User: The target is ribose-5-phosphate isomerase A from Maricaulis maris.

Target sequence: MTALRQKTLAAAAALDYIESGMTLGLGSGSTAEIFLRLLGEKIKDGLDVRGVPTSQRTAQIAAENGVPLIDVDHVNNIAITIDGADEVDGRFQLIKGGGACLLREKIIAHASDLMIVMVDESKLVATLGKFPLPVEVDRFGFSLTASQVYEALRRAGIKSPDVQLRRKGDGLEPLVTDGGNYILDCACEAIPDAGAVDRALKAIPGVVEHGLFINLARVVIVGEDGEARVMEL

Starting minibinder: GEEERERLKKKAQALIARMKELLEQMDENPNDPAKLKELDEEFLDAAAEALDTNEELDNQELWKQILRLVLRFMANKARRQ

The two are predicted to dock like this:
């Protein structure tokens, strides 16, 4: 109850940044889906925007709500990407990837002039890492890559990482991302040096990308119980 | 089942009606900050319950109705300075 209310207030406040003529990055996950539904209502009222989706699910929700889409390979400029997060720290570093969309989310965020992050209060942390860090990996040799991820996390200062292959729903089958990759969920408990972990993971050939979003978010909107609080870098 | 889904739909529709009523009361009390604070909390509670109810239903028309009322609320709040 409280989280859904807070997500809705954050998403509604993010609309204040949207102007006609923009091309938007459209995030994935429950908060982003609320934003898409709200955006669709603004478009019915005359707002003239279009978006680049970060997942097939996002594209489906956008279509259902009348949000025009543009092919990512035909876009000239992405003014703003609007997305959620699993954790946000005081330096606006994020963990993302609970919804398995992190690769396209990071591609879009990196290409955007501005990244706006919408969260409920439960996502604010002093130190990243209570949420397991998702690491997207190529399917070829994924067990070898998982061992390398484990050792890289240890060398980057994570004392007792637990690396697990993400499964689809309740089943035994691995989850396959929109990009055709697997996800390793890395229980770190705490990640005091996100930069060290980022560098260590990027050195592994089988790692496609990971859930640490560093130096990307410049606006964080936190939904509180009666209002949204906007924090800017 | 279908009986439970119909019950949830009726619940969501009742919450939407309550949200509309609260917005009207806000329009009728533009210069009463204490009343507006009270109405805001009642609106946000009704909206949260409506959203939660429809999350289970995933009824697209109800999504539109609930969220359009949320947009009206935000516009009203912005006008108050």
């Amino acid at each position: 109850m409280t989280a859904l209310r807070q997500k809705t207030l954050a998403a509604a406040a993010a609309l204040d940044y949207i102007e006609s003529g923009m091309t938007l990055g459209l995030g994935s996950g429950s908060t982003a889906e609320i934003f898409l539904r709200l955006l669709g209502e603004k478009i019915k009222d005359g707002l003239d925007v279009r978006g680049v989706p970060t997942s097939q699910r996002t594209a489906q929700i956008a279509a259902e709500n009348g949000v025009p889409l543009i092919d990512v390979d035909h876009v000239n400029n992405i003014a703003i990407t609007i997305d959620g997060a699993d954790e946000v720290d005081g330096r606006f570093q994020l963990i993302k990837g609970g919804g398995a969309c992190l690769l396209r989310e990071k591609i879009i965020a990196h290409a955007s002039d501005l990244m706006i992050v919408m969260v409920d209060e439960s996502k604010l942390v002093a130190t990243l890492g209570k949420f397991p860090l998702p690491v997207e990996v190529d399917r070829f040799g994924f067990s070898l890559t998982a061992s390398q991820v484990y050792e890289a996390l240890r060398r980057a200062g994570i004392k007792s990482p637990d690396v697990q292959l993400r499964r689809k729903g309740d089943g035994l089958e691995p989850l396959v991302t929109d990009g055709g990759n697997y996800i390793l969920d890395c229980a770190c408990e705490a990640i005091p040096d996100a930069g060290a972990v980022d560098r260590a993971l990027k050195a592994i050939p089988g790692v496609v990308e990971h859930g640490l979003f560093i130096n990307l978010a410049r606006v964080v909107i936190v939904g509180e119980d009666g209002e949204a609080r906007v924090m800017e870098l | 089942g279908e009986e439970e889904r119909e019950r949830l739909k009726k619940k969501a529709q009742a919450l939407i009606a309550r949200m509309k009523e609260l917005l009207e009361q806000m329009d009728e009390n533009p210069n009463d900050p204490a009343k507006l604070k009270e109405l805001d909390e009642e609106f946000l509670d009704a909206a949260a319950e409506a959203l939660d109810t429809n999350e289970e239903l995933d009824n697209q028309e109800l999504w539109k109705q609930i969220l359009r009322l949320v947009l009206r609320f935000m516009a009203n709040k912005a006008r108050r300075q």

Advisor: Every structure and change in binding discussed here is a computational prediction, unconfirmed by measurement.

User: Binder L44, on helix 2, rests against target R5, L9 and G226. True or false: L44N would boost affinity.

Advisor: False; predicted affinity drops sharply. The mutant has no reliable binding pose, probably because polar asparagine cannot replace leucine's hydrophobic packing.

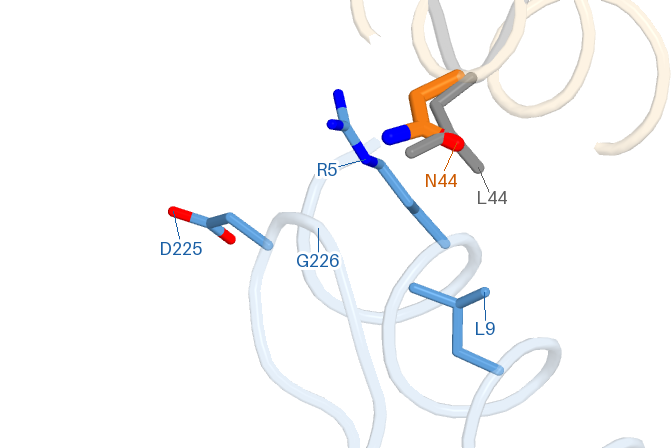
L44N laid onto the parent's pose, with the old side chain gray, the new one orange, and target R5, L9, D225 and G226 blue. Each close-up shows one of several predicted models, with close polar atoms joined by dashes; the description keeps to bonds found in a majority of the models.

User: Binder A48, a turn further along, touches target R5. Tell me plainly whether A48I helps or harms binding.

Advisor: It harms predicted binding badly, leaving no dependable placement on the target. A bulkier, beta-branched side chain may crowd this close approach between helices.

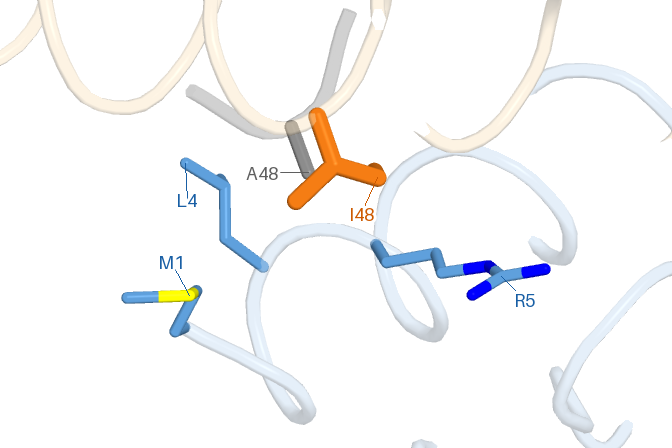
A48I with target M1, L4 and R5.

User: Binder L67, on helix 3, lies against target R37 and L38. Does L67M strengthen or weaken the complex?

Advisor: It greatly weakens the modelled complex. With methionine in this parent, the pose is uncertain, so there are no contacts to explain the loss.

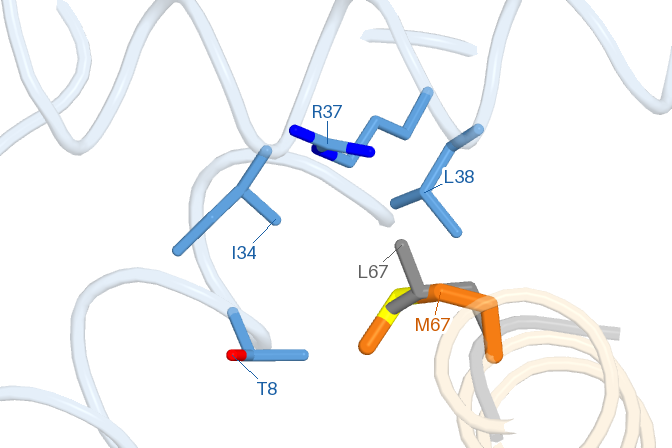
L67M with target T8, I34, R37 and L38.

User: Binder R68 forms salt bridges with target E41 and D45. Is R68N an upgrade over the parent?

Advisor: No, it's a predicted downgrade. N68 manages only a hydrogen bond to target E41, and the binder's own E41 loses its salt bridge to target R5. The target's acidic pair probably prefers a long, positive partner.

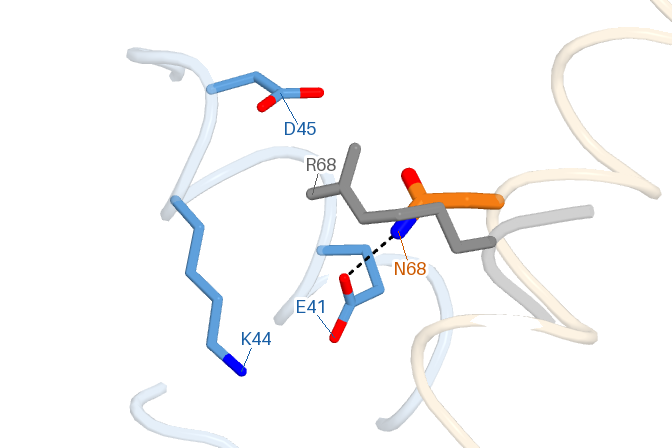
R68N with target E41, K44 and D45.

User: Binder K77, late in helix 3, hydrogen-bonds to the backbone of target G226. True or false: K77L would raise affinity.

Advisor: False; computed affinity falls steeply, and no convincing pose emerges. Leucine's side chain cannot donate that hydrogen bond, which may anchor this end of the helix.

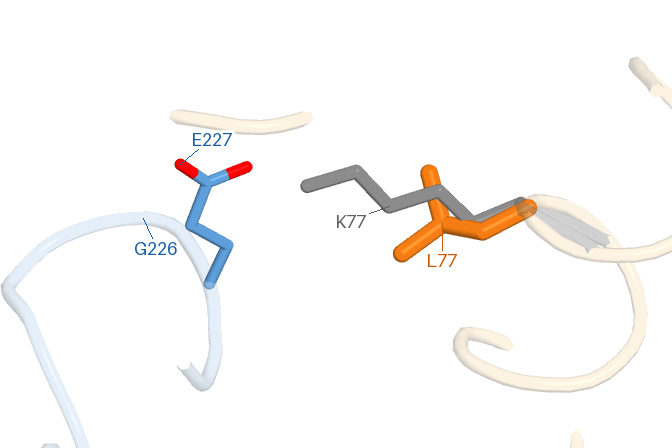
K77L laid onto the parent's pose, with target G226 and E227.

User: Binder D45, on helix 2, makes a salt bridge with target R5. Does D45L help or harm?

Advisor: It harms predicted binding. L45 only grazes target R5, which also loses its bridge to binder E41. Binder D52 and E55 gain contact with target M1 and L4 respectively, apparently too little to replace the charge pairing.

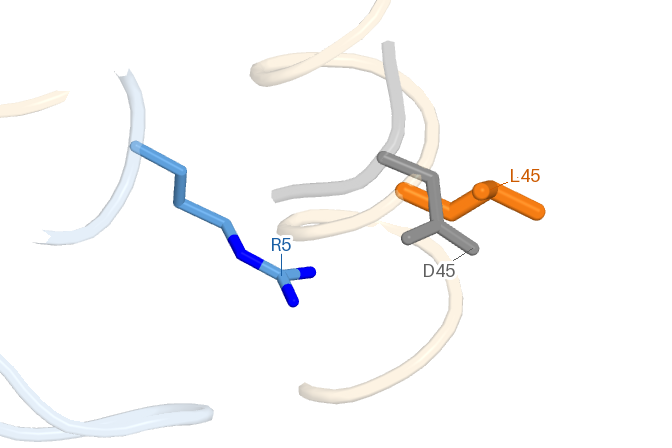
D45L with target R5.

User: Back to binder L67, against target R37 and L38. Does L67W strengthen or weaken the complex?

Advisor: It weakens it severely in the prediction, with no trustworthy pose. Tryptophan's rigid rings are probably too large for the space against this target helix.

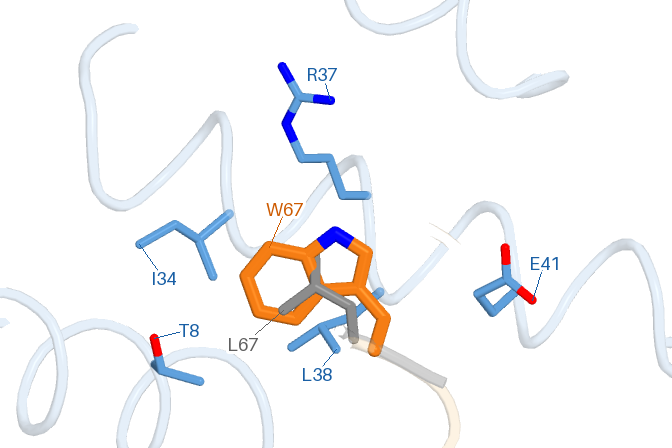
L67W with target T8, I34, R37, L38 and E41.

User: Binder Q60, early in helix 3, hydrogen-bonds to target R37. Is Q60N an upgrade?

Advisor: No, it's a computed downgrade. N60 scarcely reaches target R37, and the bridge from binder E41 to target R5 disappears. Asparagine keeps the amide but is one carbon shorter, likely too short for the hydrogen bond.

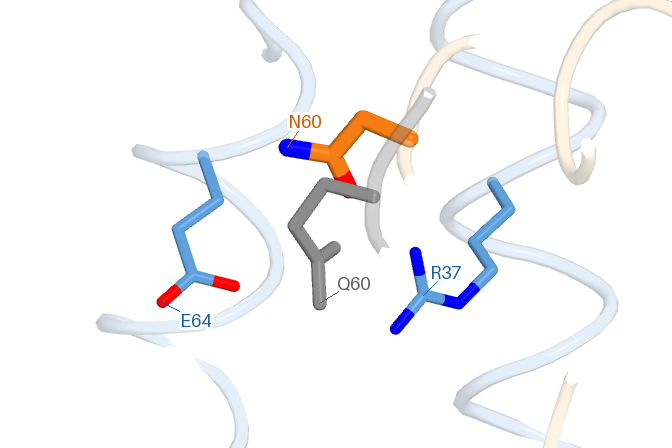
Q60N with target R37 and E64.

User: True or false: D45V, replacing the binder aspartate paired with target R5, would boost affinity.

Advisor: False; predicted affinity goes down. V45 hardly meets target R5. Binder E55 and M74 pick up target L4 and L9, while binder E41 and L71 let go of target R5 and K42, respectively. As with leucine, the missing negative charge is the likely cost.

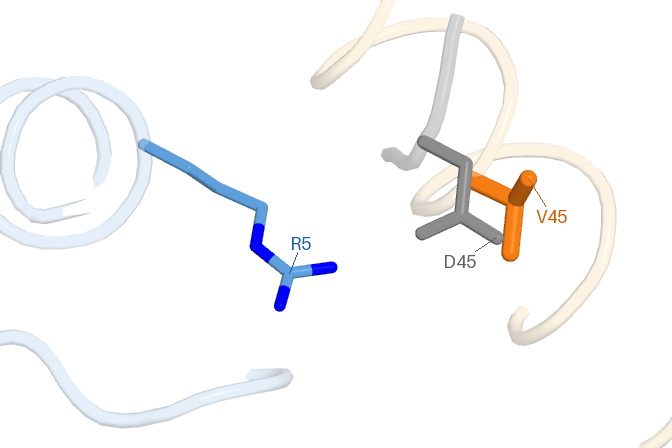
D45V with target R5.

User: Binder L51, on helix 2, nestles against target L4 and T8. Tell me plainly whether L51I helps or harms.

Advisor: It helps predicted binding greatly, and this mutant becomes the parent. I51 keeps the same partners. Elsewhere, binder A48 gains target L4, binder V70 gains target L38, and binder K77 forms a salt bridge with target E227, although binder E41 loses its bridge to target R5. Isoleucine's shape may let both helices seat better.

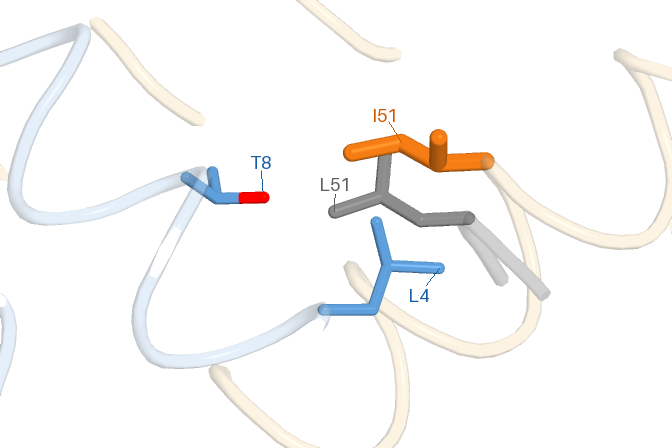
L51I with target L4 and T8.

User: In this parent, binder K64 on helix 3 touches target E41 and sits near target K44. Does K64Q strengthen or weaken the complex?

Advisor: It strengthens the modelled complex, and the edit is carried forward. Q64 still touches target E41 and now hydrogen-bonds to target K44. Neutral glutamine probably replaces repulsion between lysines with a favorable contact.

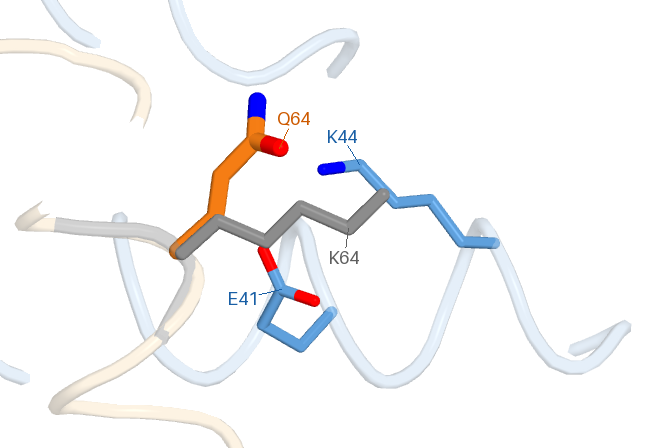
K64Q with target E41 and K44.

User: Binder L44 contacts target R5, L9 and G226. Is L44S an upgrade over the L51I/K64Q parent?

Advisor: No, it's a large predicted downgrade, and the binder's placement becomes unclear. Serine, like asparagine, is polar, which supports a need for hydrophobic bulk here.

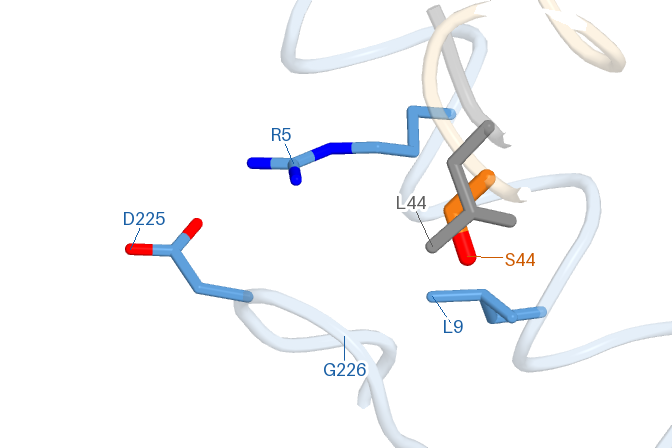
L44S with target R5, L9, D225 and G226.

User: Binder W63, on helix 3, leans on target R37. True or false: W63E would improve affinity.

Advisor: False; expected affinity plunges, and the mutant lacks a credible pose. Glutamate could in principle pair with arginine, but target R37 seems to need the broad aromatic surface more.

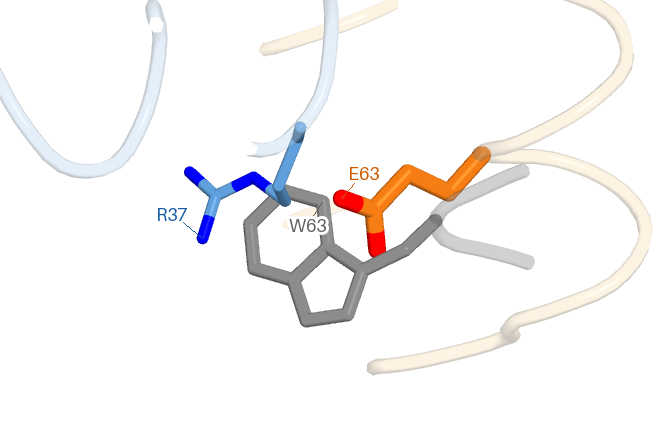
W63E with target R37.

User: Binder L67 still touches target R37 and L38. Does L67M help or harm in the L51I/K64Q parent?

Advisor: It helps predicted binding and joins the parent. M67 keeps both contacts and also reaches target I34, plausibly through its longer, flexible chain. The same edit fares far worse in the starting design, so the benefit appears to depend on L51I, K64Q or both; these mutants cannot tell us which.

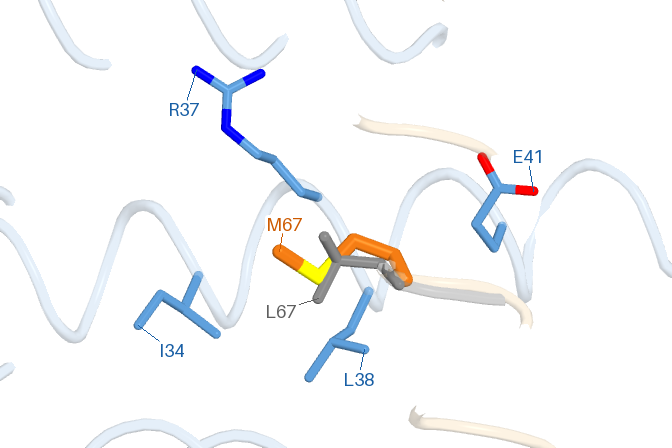
L67M with target I34, R37, L38 and E41.

User: Binder E49, on helix 2, touches target M1. Does E49K strengthen or weaken the complex?

Advisor: It does neither in the prediction, so the parent stays. K49 still touches target M1, suggesting that this contact tolerates either charge. Binder D45 loses its packing and salt bridge with target R5, and the contacts don't explain why that carries no clear cost.

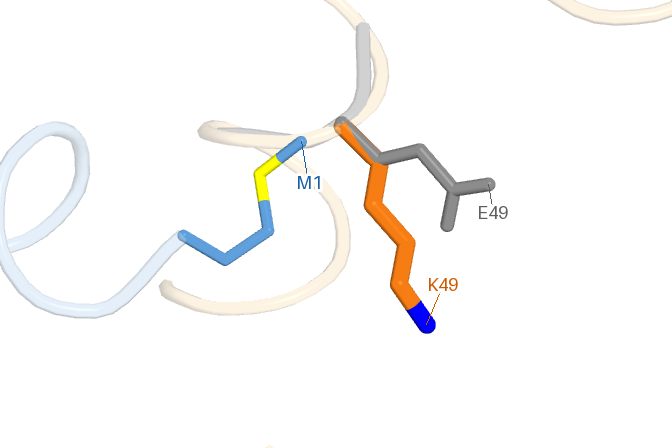
E49K with target M1.

User: Binder A48 now sits against target L4 and R5. Is A48M an upgrade over the parent?

Advisor: No, it's a modelled downgrade. M48 adds target T8, and binder E41 regains its bridge to target R5. However, binder L44, D45 and E49 lose packing against target L9, R5 and M1, respectively. The larger side chain may push its neighbors away.

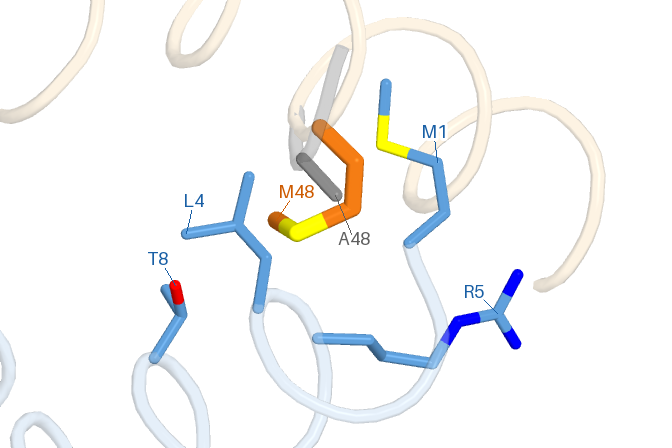
A48M with target M1, L4, R5 and T8.

User: Which design comes out best overall?

Advisor: L51I/K64Q/L67M, whose predicted binding is far better than the starting design's.

Its sequence: GEEERERLKKKAQALIARMKELLEQMDENPNDPAKLKELDEEFLDAAAEAIDTNEELDNQELWQQIMRLVLRFMANKARRQ

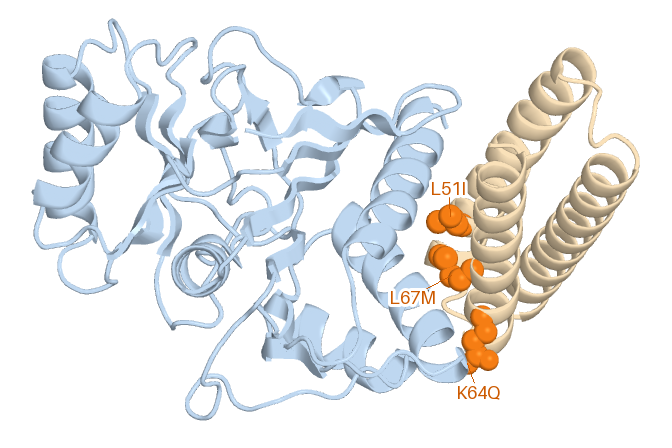
The whole final complex, with the target pale blue, the binder pale orange and the L51I/K64Q/L67M side chains as orange spheres.

User: What does this target want from a binder?

Advisor: The predictions favor closely fitted hydrophobic side chains on two helices. On binder helix 2, that means leucine at 44, a small alanine at 48 and isoleucine at 51, facing target L4, R5, T8 and L9. On helix 3, W63 covers target R37, while V70, L71 and M74, all left unvaried, extend the packing. Methionine at 67 suits target I34, R37 and L38 once binder I51 and Q64 are present.

Around that core, the predictions favor complementary polar groups: binder D45 for target R5, binder R68 for target E41 and D45, binder K77 for target G226 and E227, and a neutral Q64 beside target K44. Glutamine is preferred to asparagine at binder 60, while 49 accepts glutamate or lysine.

In the binder, they argue against small polar residues at 44, extra bulk at 48, glutamate at 63, positive charge at 64, tryptophan at 67, and removing the charges at 45, 68 or 77.